The target is the tRNA threonylcarbamoyladenosine biosynthesis protein TsaE, from Bacteroidota.

Target sequence: MQIQEFHCPSLSELSETARQVLAYGKERTVWLFEGEMGAGKTTFIKALCGVLGVSQTVQSPTFALVNEYATQAGETVYHFDFYRIKSEIEALDLGVEEYFDSGAYCFVEWPSLIPNLWPPDALLVSIIPNPDDSRTIRVQS

Starting nanobody, numbered sequentially along the chain: EVQLVESGGGLVQAGESLRLSCAASGSTFRIGSSGWYRQPPGKQREGVAAISRSGRILYAESVKGRFAISKANAKNTVYLQMNSLRPEDTAVYYCKVVINYVQYWGQGTQVTVSS

Here is the predicted structure of the unmutated complex.
């Protein structure tokens, strides 16, 4: 198990922080985002998608649980938000195994609500607000 | 176009069994993940059971040990065997299946369990 931290001093440095984190975690496609509501999970996912070449609007899925984006190179990125999920039955039935096995990046918000469905090699990304409004991005592989 | 046909519902006495089926037609692709949901009278719809493409299964705690989900890939059909039925299992039951990343819902079938 390896832990790496990245410091994001402000929103103006978000894209560069996302580039560094993506370079670090690029061997893993399933990324699990932890952080309290308002910590910046969706904002950071938007930055990661930007680095990957997604030009579409990136926003958390609502009732659909998953959004699909395309990079300019034609690759697929999946963005999950399980905040509204009622049970893991719903996630299993959604076909999360197929998404996780697809080879596409899967950025997952609120993964603690599906604790039994994570692949063993998923990357854990914690977004920790600091008192000065900067963010620490903790990546655990 | 994909169509789901649910069958097997009805009125039964407590302690009896029913087997629900949900057959997908109109697709050359097989069912991947699938599940059963139910809506009891006056309540919100809740998940009952799901089975993934790989055969991984989850059940709601209230039905564990009494209900069994299964699938027949050659028939593109998912089943719910419901044993030891109780009046609180009374609900409209819906299947939901995923075919090639697209979700499809059945129309629902009524299950009524009298005491």

All structures and binding effects here are predictions, not measurements, and may be mistaken.

The first trial, Ile51Leu in the nanobody's CDR2, scored below the starting design. Ile51 had only grazed the target's Leu92, and the variant could not be placed on the target with confidence. So marginal a contact did not explain the loss, and the starting design remained the running best.

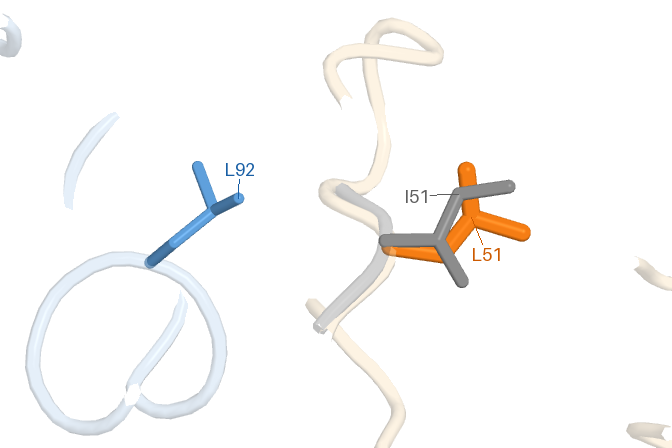
Ile51Leu near the target's Leu92, overlaid on the earlier pose, with the old side chain gray, the new one orange and target residues blue. Here and below, any dashes link polar atoms that lie close in one sampled model; some don't hold up in repeat predictions, and the text doesn't count them.

Ser33His and Gly35Arg, made together in CDR1, scored far below the running best. Ser33 had hydrogen-bonded to the backbone of the target's Leu92 and rested against its Asp93, while the backbone of Gly35 bonded to that same aspartate. No reliable pose emerged. Arginine might seem a natural partner for aspartate, but both edits added bulk where the chains lay close, and either may have crowded the site.

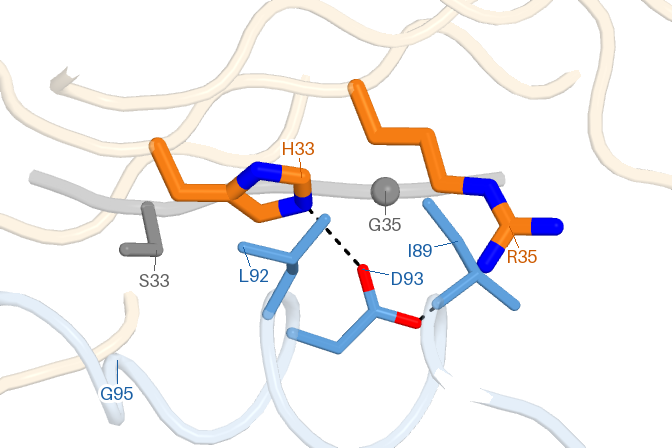
Ser33His and Gly35Arg beside the target's Ile89, Leu92 and Asp93.

With Leu58His in CDR2, the nanobody was predicted to bind far more weakly. Leu58 had nestled against Glu88, Ile89 and Leu92 on a target helix, whereas the histidine variant had no dependable placement. A polar ring was probably a poor substitute on this largely greasy patch.

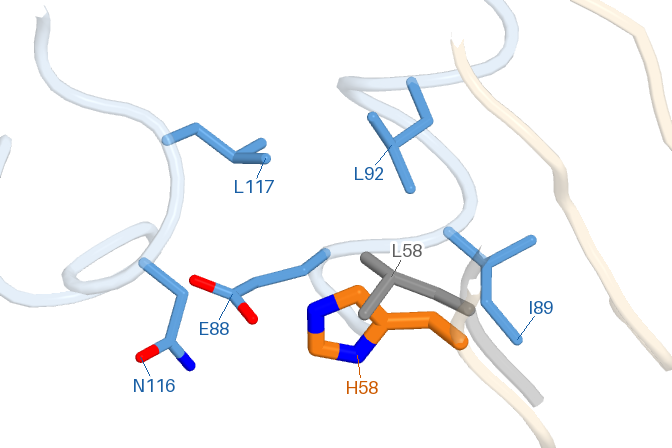
Leu58His with the target's Glu88, Ile89 and Leu92.

Leu58Phe also scored below the running best. The phenylalanine kept the leucine's partners and reached the target's Asn116 and Leu117, and the binder's Arg53 gained bonds to the target's Glu97 and Asp101. But binder residues 33 to 35 lost their hold on the target's Asp93. The larger ring may have shifted the nanobody, buying new contacts at the expense of more useful ones.

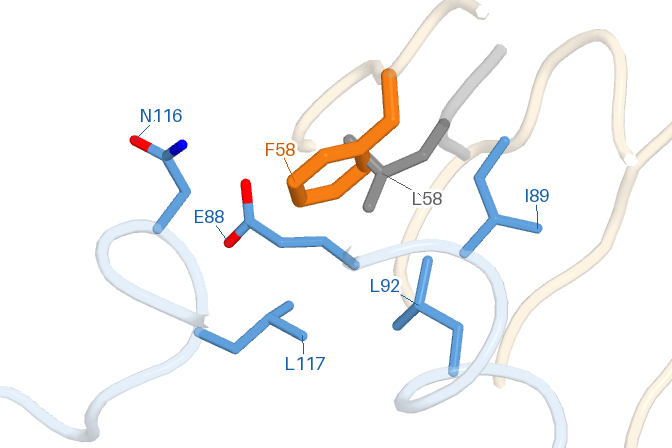
Leu58Phe among the target's Glu88, Ile89, Leu92, Asn116 and Leu117.

The next trial combined Ser33Asn, Ser52His and Ile57Val, and scored far below the running best. Ser52, in CDR2, had lain against the target's Leu92 and hydrogen-bonded to its Glu97, while Ile57 only brushed Leu92. The variant's position was uncertain. Enlarging both serines at the interface was a plausible cause, though the edits could not be judged separately.

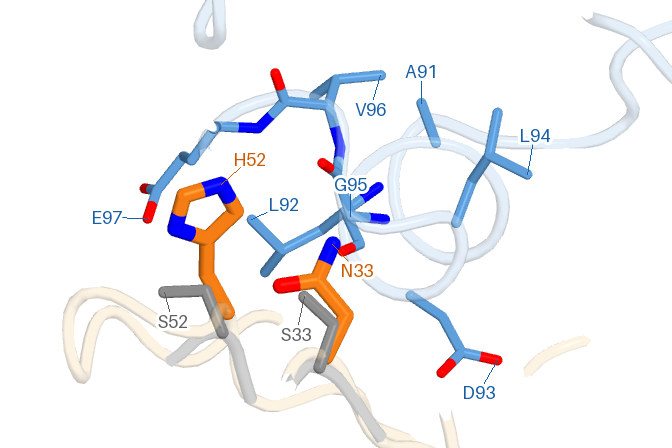
Ser33Asn and Ser52His overlaid on the earlier pose, near the target's Leu92, Asp93 and Glu97.

Ser34His, Ser52Leu and Arg56Ala together were predicted to bind much more weakly. The backbone of Ser34 had bonded to the target's Asp93, and Arg56 had reached a target loop, bonding to the backbone of Asn116 and leaning on Leu117. Again there was no trustworthy pose. Alanine could not span that distance and leucine could not make Ser52's side-chain hydrogen bond, but which change mattered remained open.

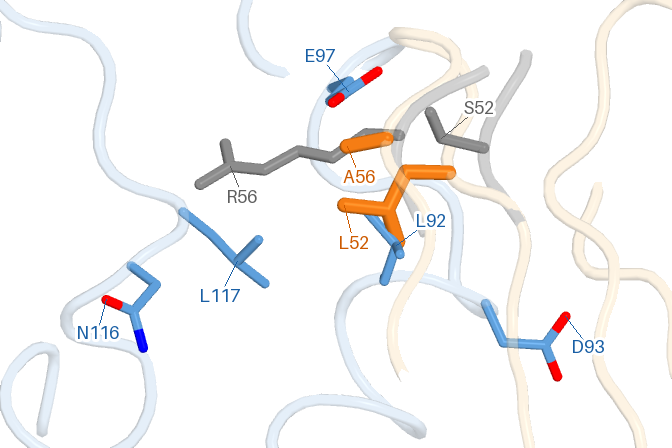
Ser52Leu and Arg56Ala overlaid on the earlier pose, with the target's Leu92, Glu97, Asn116 and Leu117.

Val98Ala, in CDR3, scored above the starting design and became the running best. The valine had only skimmed the target's Asp93, Leu94 and Glu98, and the alanine still skimmed Asp93 and Leu94. The notable change was nearby, where the binder's Gln103 now settled against Leu94 and hydrogen-bonded to its backbone. Trimming a side chain that contributed little seemingly let its neighbor approach the target.

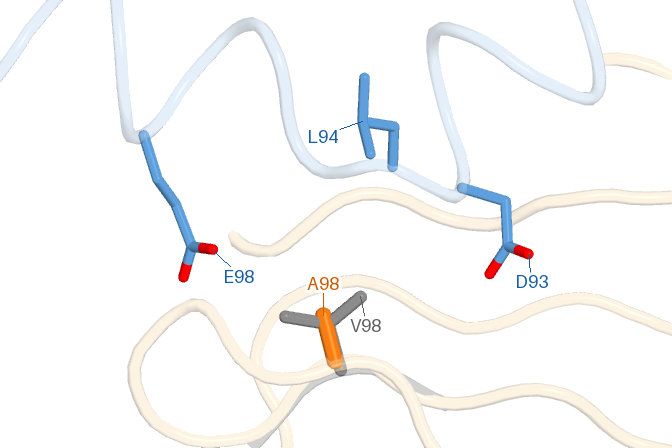
Val98Ala beside the target's Asp93, Leu94 and Glu98.

Adding Ala50Trp and Tyr101Glu gave a design that scored far below the new running best. Ala50, in CDR2, had fitted against the target's Ile89, Leu92 and Asp93, and Tyr101, in CDR3, against its Glu98 and Tyr99. No convincing complex was modelled. Either edit could have been responsible: tryptophan needs far more room than alanine, and glutamate brought negative charge to an already acidic surface.

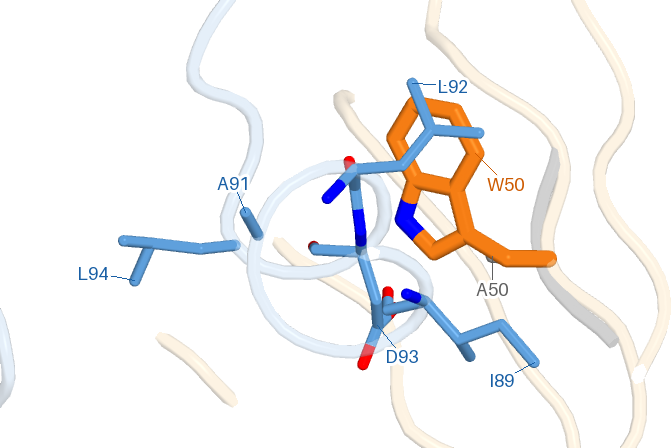
Ala50Trp overlaid on the earlier pose, against the target's Ile89, Leu92 and Asp93.

The pair Ser52Gly and Tyr101Phe was predicted to bind more tightly, and both edits were carried forward. Phe101 kept the tyrosine's packing against the target's Glu98 and Tyr99, so those contacts did not need the hydroxyl. Gly52 gave up the serine's hydrogen bond to the target's Glu97, but the backbones of the binder's Arg53 and Ser54 now bonded to that glutamate. Meanwhile Arg53 lost its salt bridge to Glu98, and Gln103 its packing on Leu94. Glycine may have let the loop close around Glu97, although neither edit was tested alone.

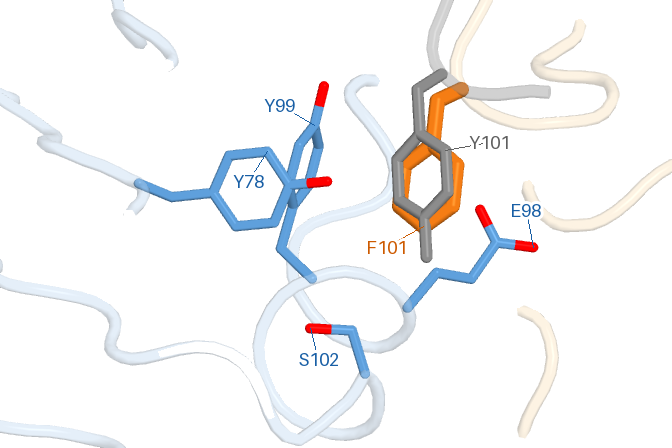
Tyr101Phe with the target's Tyr78, Glu98, Tyr99 and Ser102.

Phe101Gln scored below this running best. Where the ring had covered the target's Glu98 and Tyr99, glutamine made only glancing contact with Glu98. The binder's Arg53 recovered its salt bridge, but Lys96 lost its own to the target's Asp93, and Ser33 lost its bond to the backbone of Leu92. A broad aromatic face probably steadied the interface in a way that a flexible, polar chain could not.

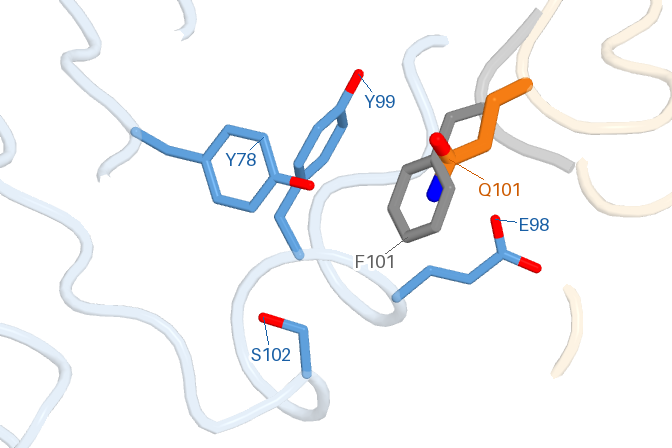
Phe101Gln near the target's Glu98 and Tyr99.

Gly32Ser, in CDR1, scored about level with the running best and was not kept. The glycine had hardly met the target's Glu98, while the serine pressed against it and formed a hydrogen bond. The binder's Tyr37 and Gln103 also gained packing, but the backbone of Gly35 let go of the target's Asp93. The changes may have cancelled out, and an exposed hydrogen bond often gains little over one to water.

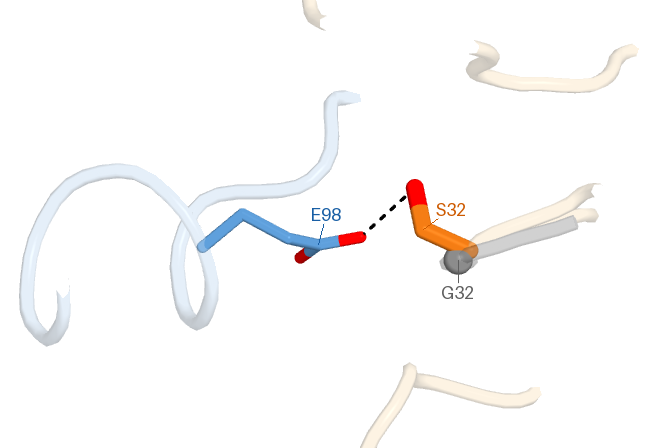
Gly32Ser next to the target's Glu98.

Gly52Asn was predicted to bind more weakly than the running best. Asparagine restored what the original serine had offered, packing against the target's Leu92 and hydrogen-bonding to its Glu97, and the binder's Arg53 regained its salt bridge. However, Arg53 and Ser54 lost their hydrogen bonds to Glu97. This suggested that position 52 served better by leaving room for the loop than by making contacts itself.

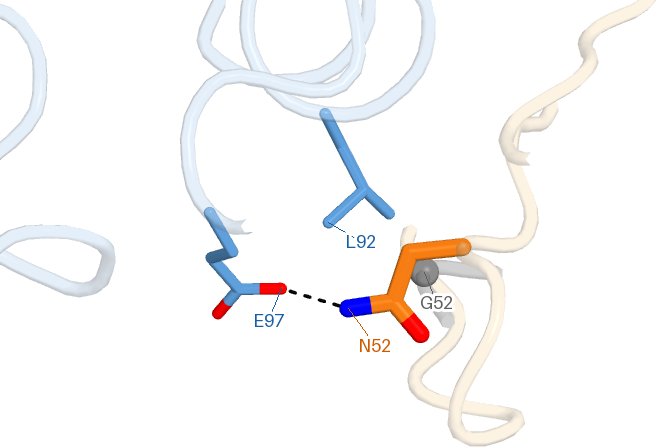
Gly52Asn with the target's Leu92 and Glu97.

Ser33Tyr, made alone, scored far below the running best. The tyrosine lay against the target's Leu92 and Asp93 but lacked the serine's hydrogen bond to the Leu92 backbone. Around it, the binder's Gly35 lost its bond to Asp93, Tyr37 its packing on Asp93, and Ala50 its packing on Leu92. The ring likely acted as a wedge, consistent with the earlier variants that enlarged this position.

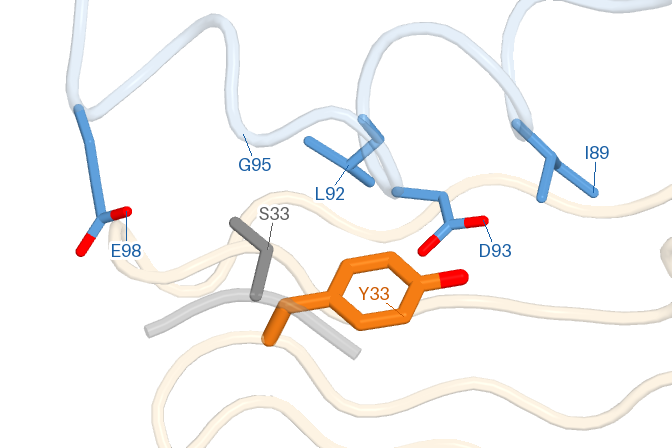
Ser33Tyr among the target's Ile89, Leu92, Asp93 and Glu98.

A variant carrying Gly52Val, Leu58Tyr and Phe101Leu was predicted to bind far more weakly. With no credible pose, its contacts could not be read. Valine filled the space near the target's Glu97, tyrosine put a large ring by its Ile89 and Leu92, and leucine removed the ring facing its Tyr99. Each echoed an earlier unfavorable edit, but their separate shares were unknown.

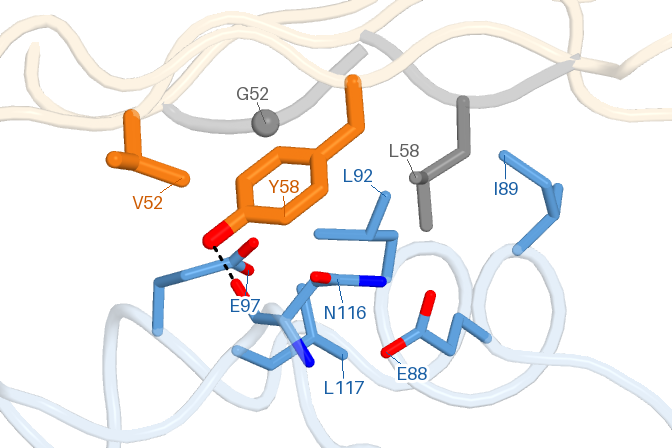
Leu58Tyr and Gly52Val near the target's Glu88, Ile89, Leu92 and Glu97.

Gly32Ala, Ser33Ala and Ile57Thr together scored above the running best and were all kept. Ala32 and Thr57, like their predecessors, only brushed the target's Glu98 and Leu92, respectively. Ala33 stayed against the target's Asp93 but gave up the hydrogen bond to Leu92. The binder's Gln103 regained its packing on Leu94, while Gly35 lost its bond to Asp93. These contacts did not readily explain the gain, though they suggested that position 33 needed smallness more than a hydroxyl.

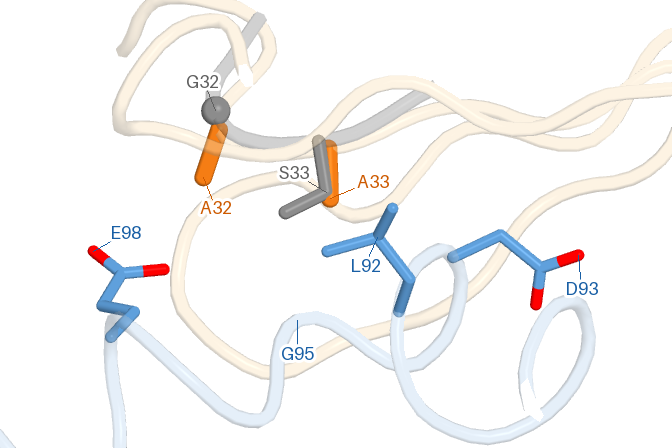
Ser33Ala and Gly32Ala beside the target's Leu92, Asp93 and Glu98.

That design was the best overall, carrying Gly32Ala, Ser33Ala, Ser52Gly, Ile57Thr, Val98Ala and Tyr101Phe. It scored far above the start, and its interface was modelled with confidence.

Final sequence: EVQLVESGGGLVQAGESLRLSCAASGSTFRIAASGWYRQPPGKQREGVAAIGRSGRTLYAESVKGRFAISKANAKNTVYLQMNSLRPEDTAVYYCKVAINFVQYWGQGTQVTVSS

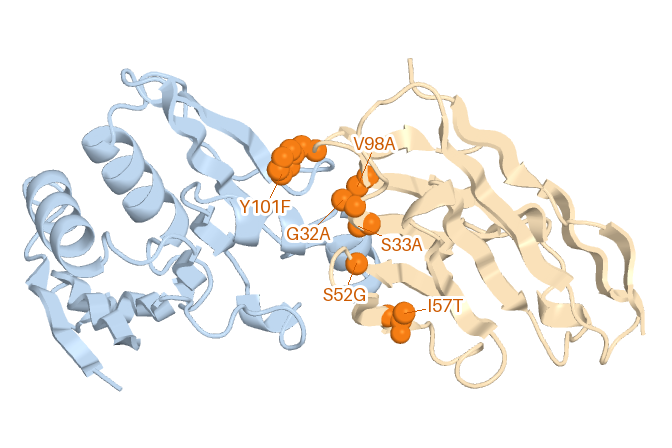
The final complex, with the target pale blue, the nanobody pale orange and side chains that differ from the start as orange spheres.

The predictions favored a binder that sat close against the target's acidic, mostly helical stretch from Glu88 to Tyr99. The target's Asp93 was held by a hydrogen bond from the framework's Tyr37 and a salt bridge from Lys96. Its Glu97 was gripped by the backbones of Arg53 and Ser54, the Ser54 hydroxyl and the charge of Arg56, which also reached the target's Asn116 and Leu117. Among the nonpolar contacts, the binder's Ala50 and Leu58 covered Ile89 and Leu92, and Phe101 met Glu98 and Tyr99. Gln103 added packing and a hydrogen bond at the target's Leu94.

For the binder, then, the predictions favored alanine or serine at 33, glycine at 52, alanine at 98, leucine at 58 and an aromatic ring at 101. They disfavored bulk at 33 and 52, rings at 58 and a polar chain at 101, and probably also large residues at 35 and 50, which were tried only in combination. On this target, leaving room for neighboring residues to make their contacts generally scored better than reaching for more with a larger side chain.